Designing a helical minibinder against lamprey serum albumin

How can a small protein grip a surface that mixes water-loving carboxylates with threonines and nonpolar side chains? Covering nonpolar groups usually pays, but taking water away from a charged group costs energy unless the binder offers it a partner. That was the problem posed by this site on an albumin domain of serum albumin SDS-1 from the sea lamprey, Petromyzon marinus.

Target sequence: REDESFPHLKSRLCGGLNGLGEDAYRSHCVVYYTKRMGVVSLDHVEELANHCLRIVKQCCAEGAADDCLQTELAAVQEQVCTRMSEAKDVPLVGRCCALAGSERHDCFHHAGGVAEGEGAWPHALPVTSPPEYDSVTVCALHATANARLYDTLLWEFSRRYPSASDSHLIALANEFITGLTTCCLVEEEHGACLATLREDFK

Starting binder: MSDLERLREMIKEAARAQRALHRAYIAGGAESPETQRLIAEFERLQRRVMRFAAEVARRVSTPEEKRILAKYLYKIEILDKNYKIQRKFMQ

The 91-residue binder laid its first and third helices against target residues N174 to F201, a largely helical stretch with an acidic loop carrying E187, E188 and E189. Each design was made from the running best and compared with it. All structures and binding changes were computed predictions, with nothing measured.

1. The substitution was N to K at position 82, in helix 3, where asparagine hydrogen-bonded to the backbone of target T178 and touched T178 and T181. With lysine, the complex was predicted to be far less stable, and the starting design stayed. No reliable pose emerged; lysine was perhaps too long to replace that close polar contact.

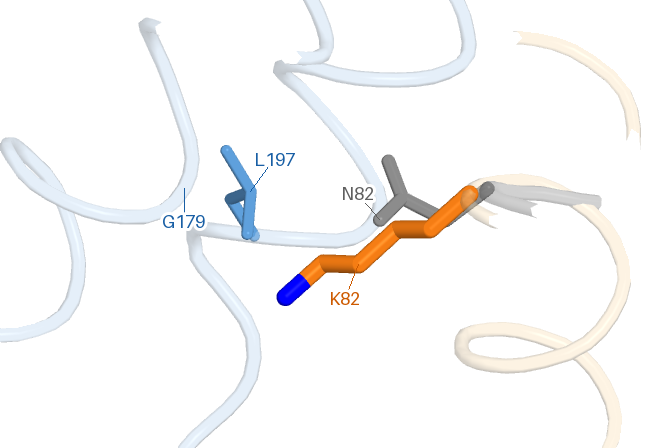
N to K at position 82, overlaid near target G179 and L197, with the old side chain gray, the new one orange and target residues blue. In every panel, a dashed line is a polar contact in that particular model; only those that persist from model to model count as bonds in the text.

2. Next came A to W at position 15, in helix 1, where alanine rested against target L185. Predicted binding was severely impaired, and tryptophan was dropped. The binder could not be placed with confidence, suggesting too little room for an indole ring.

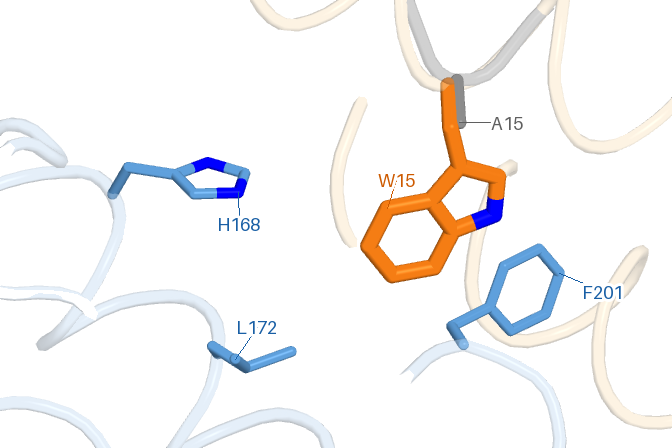
A to W at position 15, overlaid, with target H168, L172 and F201.

3. This design made I to M at position 26, a helix 1 contact with target F201. It neither clearly helped nor hurt computed binding, so isoleucine stayed. Methionine also touched F201, apparently doing the same nonpolar job.

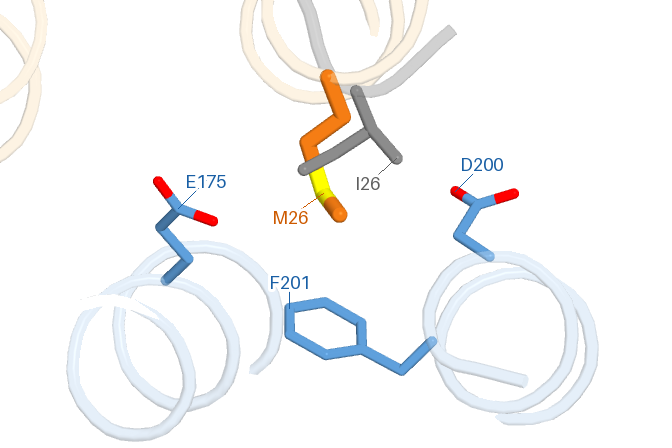
I to M at position 26, with target E175, D200 and F201.

4. In helix 3, F to I at position 89 replaced a ring lying against target N174 and E175. Modelled binding was about the same, and the substitution was not kept. Isoleucine retained only N174, while other contacts reshuffled, so the ring seemed dispensable.

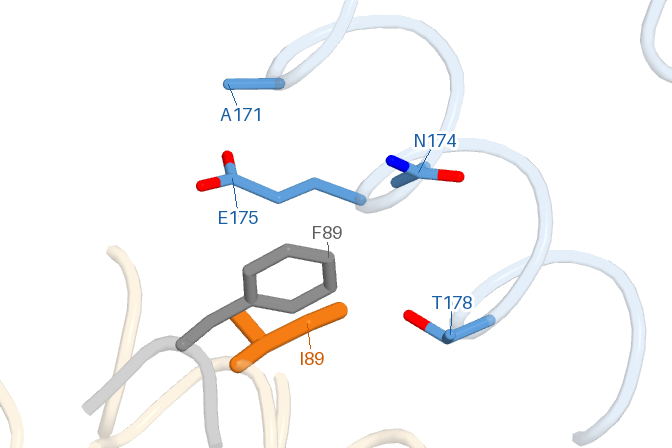
F to I at position 89, with target A171, N174, E175 and T178.

5. This design combined R to F at position 19, A to E at position 54 and F to R at position 89. R19, in helix 1, had touched target T182, C193 and L197, hydrogen-bonded to T196 and paired with D200. A54, in helix 2, had no steady partner, and F89 lay against target N174 and E175. Together they appeared to favor predicted binding, and this became the running best. F19 gave up the polar bonds and nestled among target T182, C183, C193, T196 and L197. R89 kept the old packing and added hydrogen bonds to target T178 and the N174 backbone, while E54 stayed off the interface. A ring plausibly suited the largely nonpolar patch and arginine the polar edge, but their contributions were not separated.

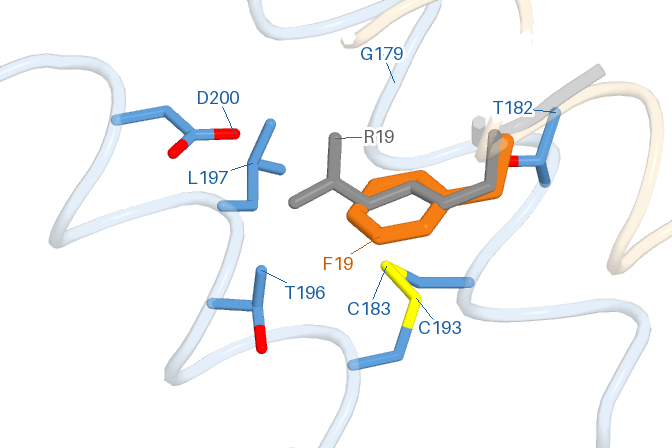
R to F at position 19, with target T182, C183, C193, T196, L197 and D200.

6. Helix 1 received Q to H at position 18, F to S at position 19 and H to Q at position 22. Q18 had touched target T182, F19 had filled its patch, and H22 had bonded to the target's E175 backbone while contacting T178, G179 and F201. The resulting complex was expected to be far less stable and was set aside. No dependable pose was found. Losing the ring at 19 was one plausible cause, though any of the three could have contributed.

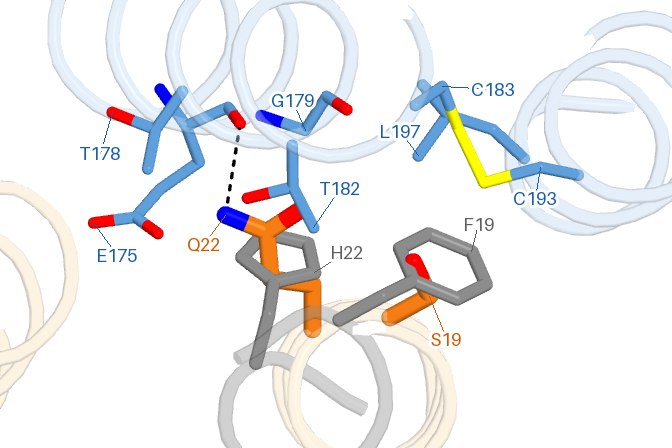
H to Q at position 22 and F to S at position 19, with target E175, T178, G179, T182, C193 and L197.

7. In helix 3, K to N at position 75 replaced a lysine that touched target L185 and formed a salt bridge with E187. Predicted binding was roughly preserved, leaving the running best unchanged. Asparagine still met L185, but the pose shifted: binder R8 lost its salt bridges, K12 switched from target E188 to E187, and F19 reached target V186 and E189. The gains may have offset the losses.

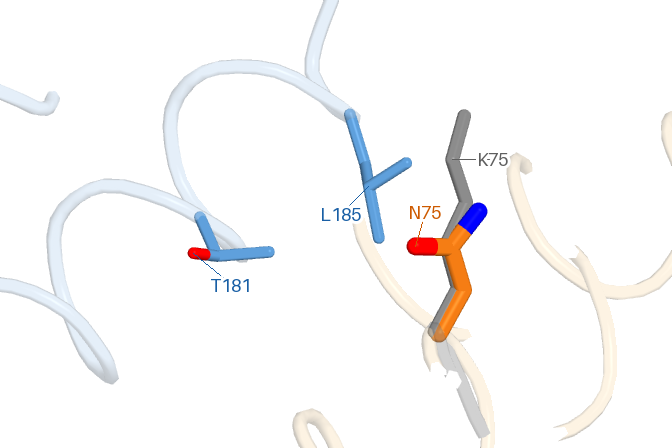
K to N at position 75, overlaid, with target T181 and L185.

8. The substitution A to I at position 15 revisited the methyl group against target L185. It badly hurt computed binding, and alanine stayed. The pose was uncertain, as with tryptophan, suggesting that even a moderately larger side chain crowded this spot.

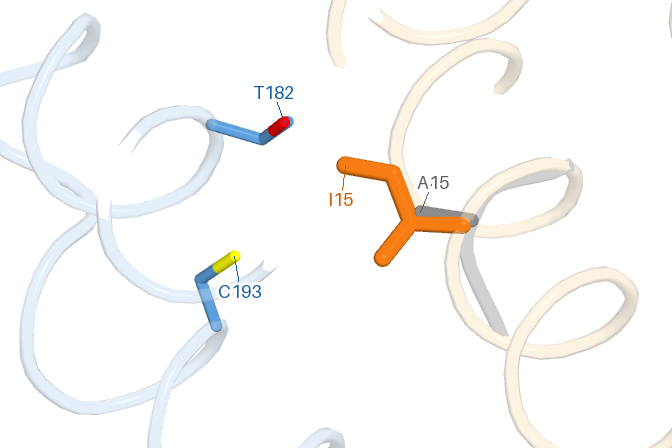
A to I at position 15, overlaid, with target T182 and C193.

9. With N to M at position 82, a nonpolar chain replaced the amide bonded to the target's T178 backbone. Modelled binding decreased sharply, so asparagine was retained. No trustworthy pose resulted. Since lysine and neutral methionine fared alike, extra length or the missing amide seemed a likelier cause than charge.

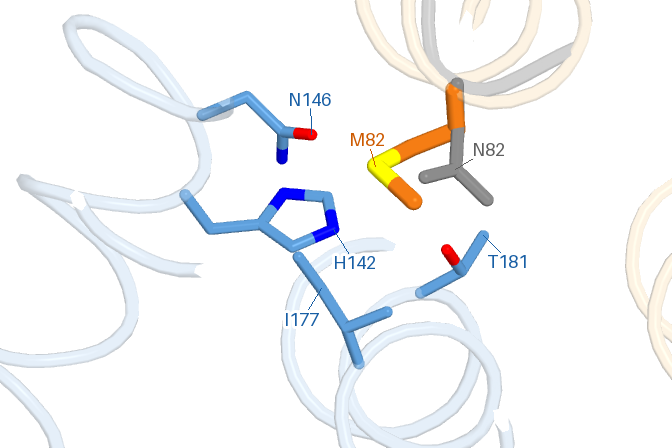
N to M at position 82, overlaid, with target H142, N146, I177 and T181.

10. In helix 1, K to E at position 12 reversed a charge paired with target E188. On its own, this appeared to disfavor predicted binding strongly, and it was discarded. The binder found no convincing placement, probably because glutamate was repelled by the acidic loop.

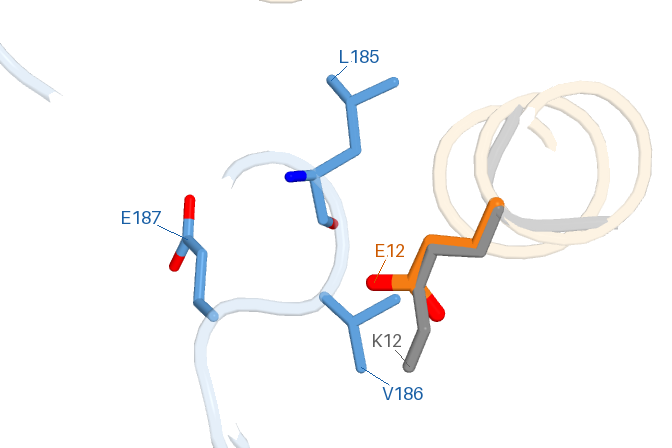
K to E at position 12, overlaid, with target L185, V186 and E187.

11. This design joined A to H at position 15, H to T at position 22 and R to T at position 89. A15 had touched target L185, H22 had bonded to the target's E175 backbone, and R89 to target N174 and T178. The complex was predicted to be much less stable, and none was kept. Without a reliable pose the cause remained open, although crowding at 15 would fit designs 2 and 8.

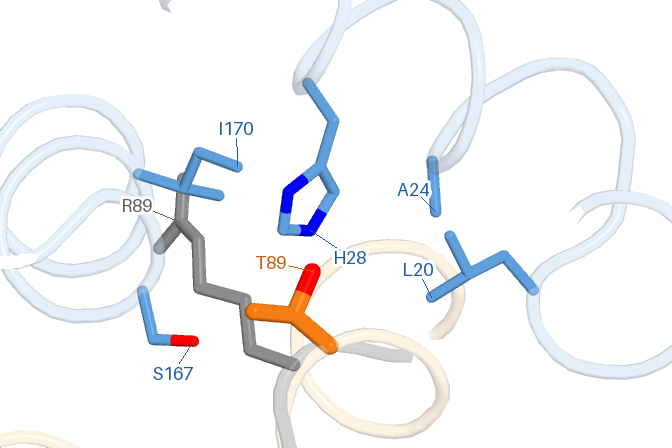
R to T at position 89, overlaid, with target L20, A24, H28, S167 and I170.

12. The substitution A to K at position 27 altered a helix 1 residue with no steady target contact. Predicted binding was improved, giving a new running best. Lysine had no steady partner either, but binder R89 gained a salt bridge with target E175, H22 leaned on that glutamate, and binder I78 reached target L185. Added positive charge may have suited the acidic surface, though no direct contact explained the gain.

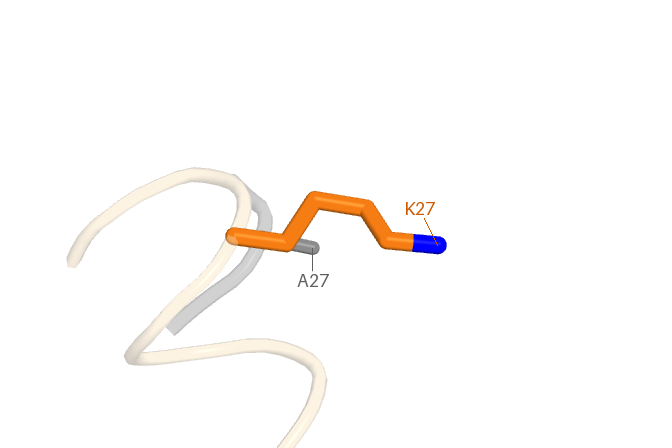
A to K at position 27, with no target residue close enough to draw.

13. Next door, I to L at position 26 changed a side chain that by then rested on target E175. This helped computed binding and was carried forward. Leucine touched both E175 and F201, perhaps because branching farther from the backbone gave it a better fit against the ring.

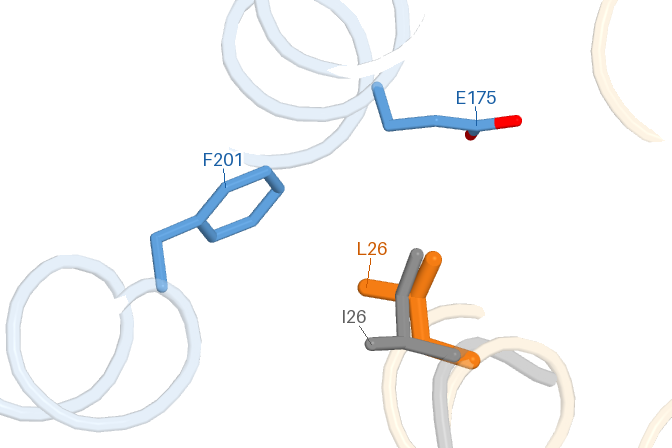
I to L at position 26, with target E175 and F201.

14. Here A to Y at position 15 accompanied L to K at position 26 and R to S at position 89. On the target, alanine had contacted L185, leucine E175 and F201, and arginine N174, E175 and T178. Modelled binding fell steeply, and the running best stood. No pose was dependable. Bulk at 15 was again a suspect, inseparable from the other two substitutions.

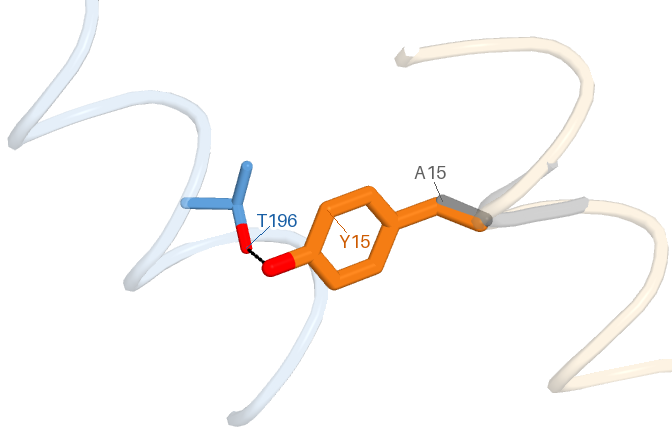
A to Y at position 15, overlaid, with target T196.

15. In helix 1, Y to R at position 25 replaced a tyrosine that only grazed target E175. Taken alone, it appeared to favor predicted binding and entered the running best. Arginine formed a salt bridge with E175, the likely source of the gain. Binder H22 also picked up target F201 and a hydrogen bond to the G179 backbone, while R89 lost its bond to the target's N174 backbone.

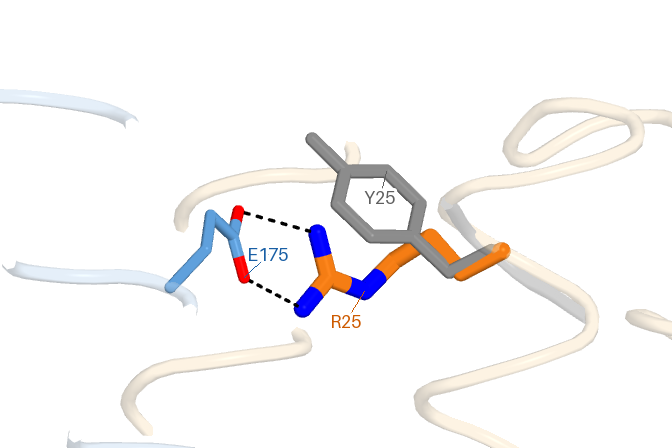
Y to R at position 25, with target E175.

16. The substitution H to D at position 22 replaced a ring that bonded to the backbone of target E175 and G179 and touched T178, G179 and F201. The complex was expected to be far less stable, so histidine stayed. Aspartate put a negative charge beside E175, and binder L26 lost contact with E175 and F201. Repulsion probably compounded the loss of histidine's bonds and packing.

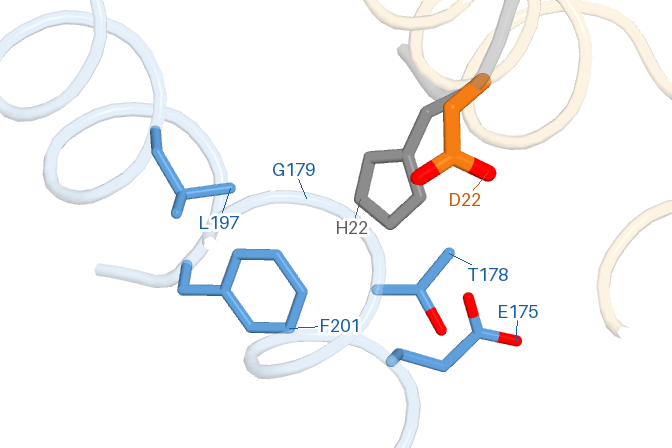
H to D at position 22, with target E175, T178, G179, L197 and F201.

17. This design made R to E at position 8, R to Y at position 25 and E to R at position 43. In helix 1, R8 had paired with target E187 and E188, and R25 with target E175; E43, in helix 2, had no steady contact. Predicted binding was greatly impaired, and the set was dropped. Neither E8 nor R43 engaged the target, Y25 only brushed E175, and binder K75 lost its bridge to E187. The missing salt bridges were the likely cause, though the share due to position 8 was not isolated.

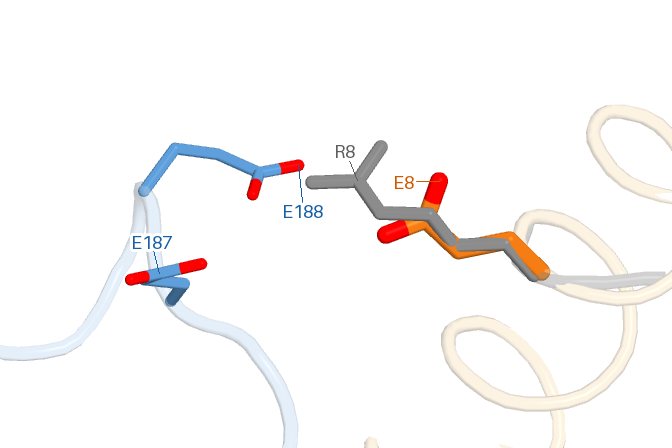
R to E at position 8, with target E187 and E188.

The overall best was design 15, predicted to bind far better than the start, with a confidently modelled interface. It carried forward F19, R25, L26, K27, E54 and R89.

Final binder: MSDLERLREMIKEAARAQFALHRARLKGGAESPETQRLIAEFERLQRRVMRFAEEVARRVSTPEEKRILAKYLYKIEILDKNYKIQRKRMQ

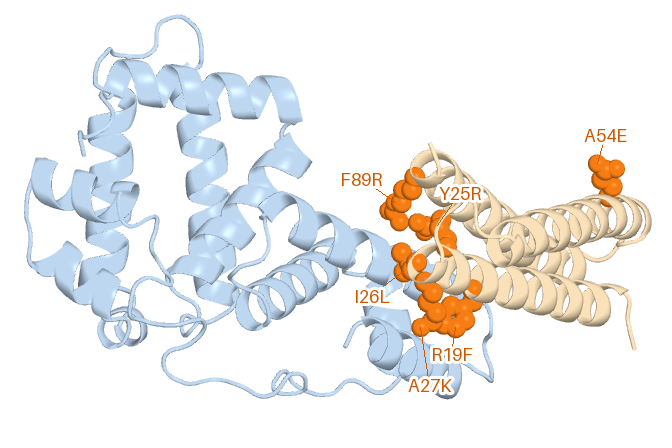
The final complex, with the target pale blue, the binder pale orange and side chains that differ from the start as orange spheres.

The predictions favored a snug, largely nonpolar center: binder F19 in the patch around target C193 and L197, L26 against target F201, and A15 and L79 against target L185. They also favored compact hydrogen-bonding side chains that reached the target backbone, namely binder H22 and N82. Around these, they favored positive charge, with binder R8, K12 and R16 facing the acidic loop, R23 facing target D200, and R25 and R89 facing target E175. Position 75 could lose its charge at little predicted cost. The things to avoid, on these predictions, were bulk at position 15, long replacements for asparagine at 82, and acidic side chains facing the target's glutamates, most clearly at 12 and 22.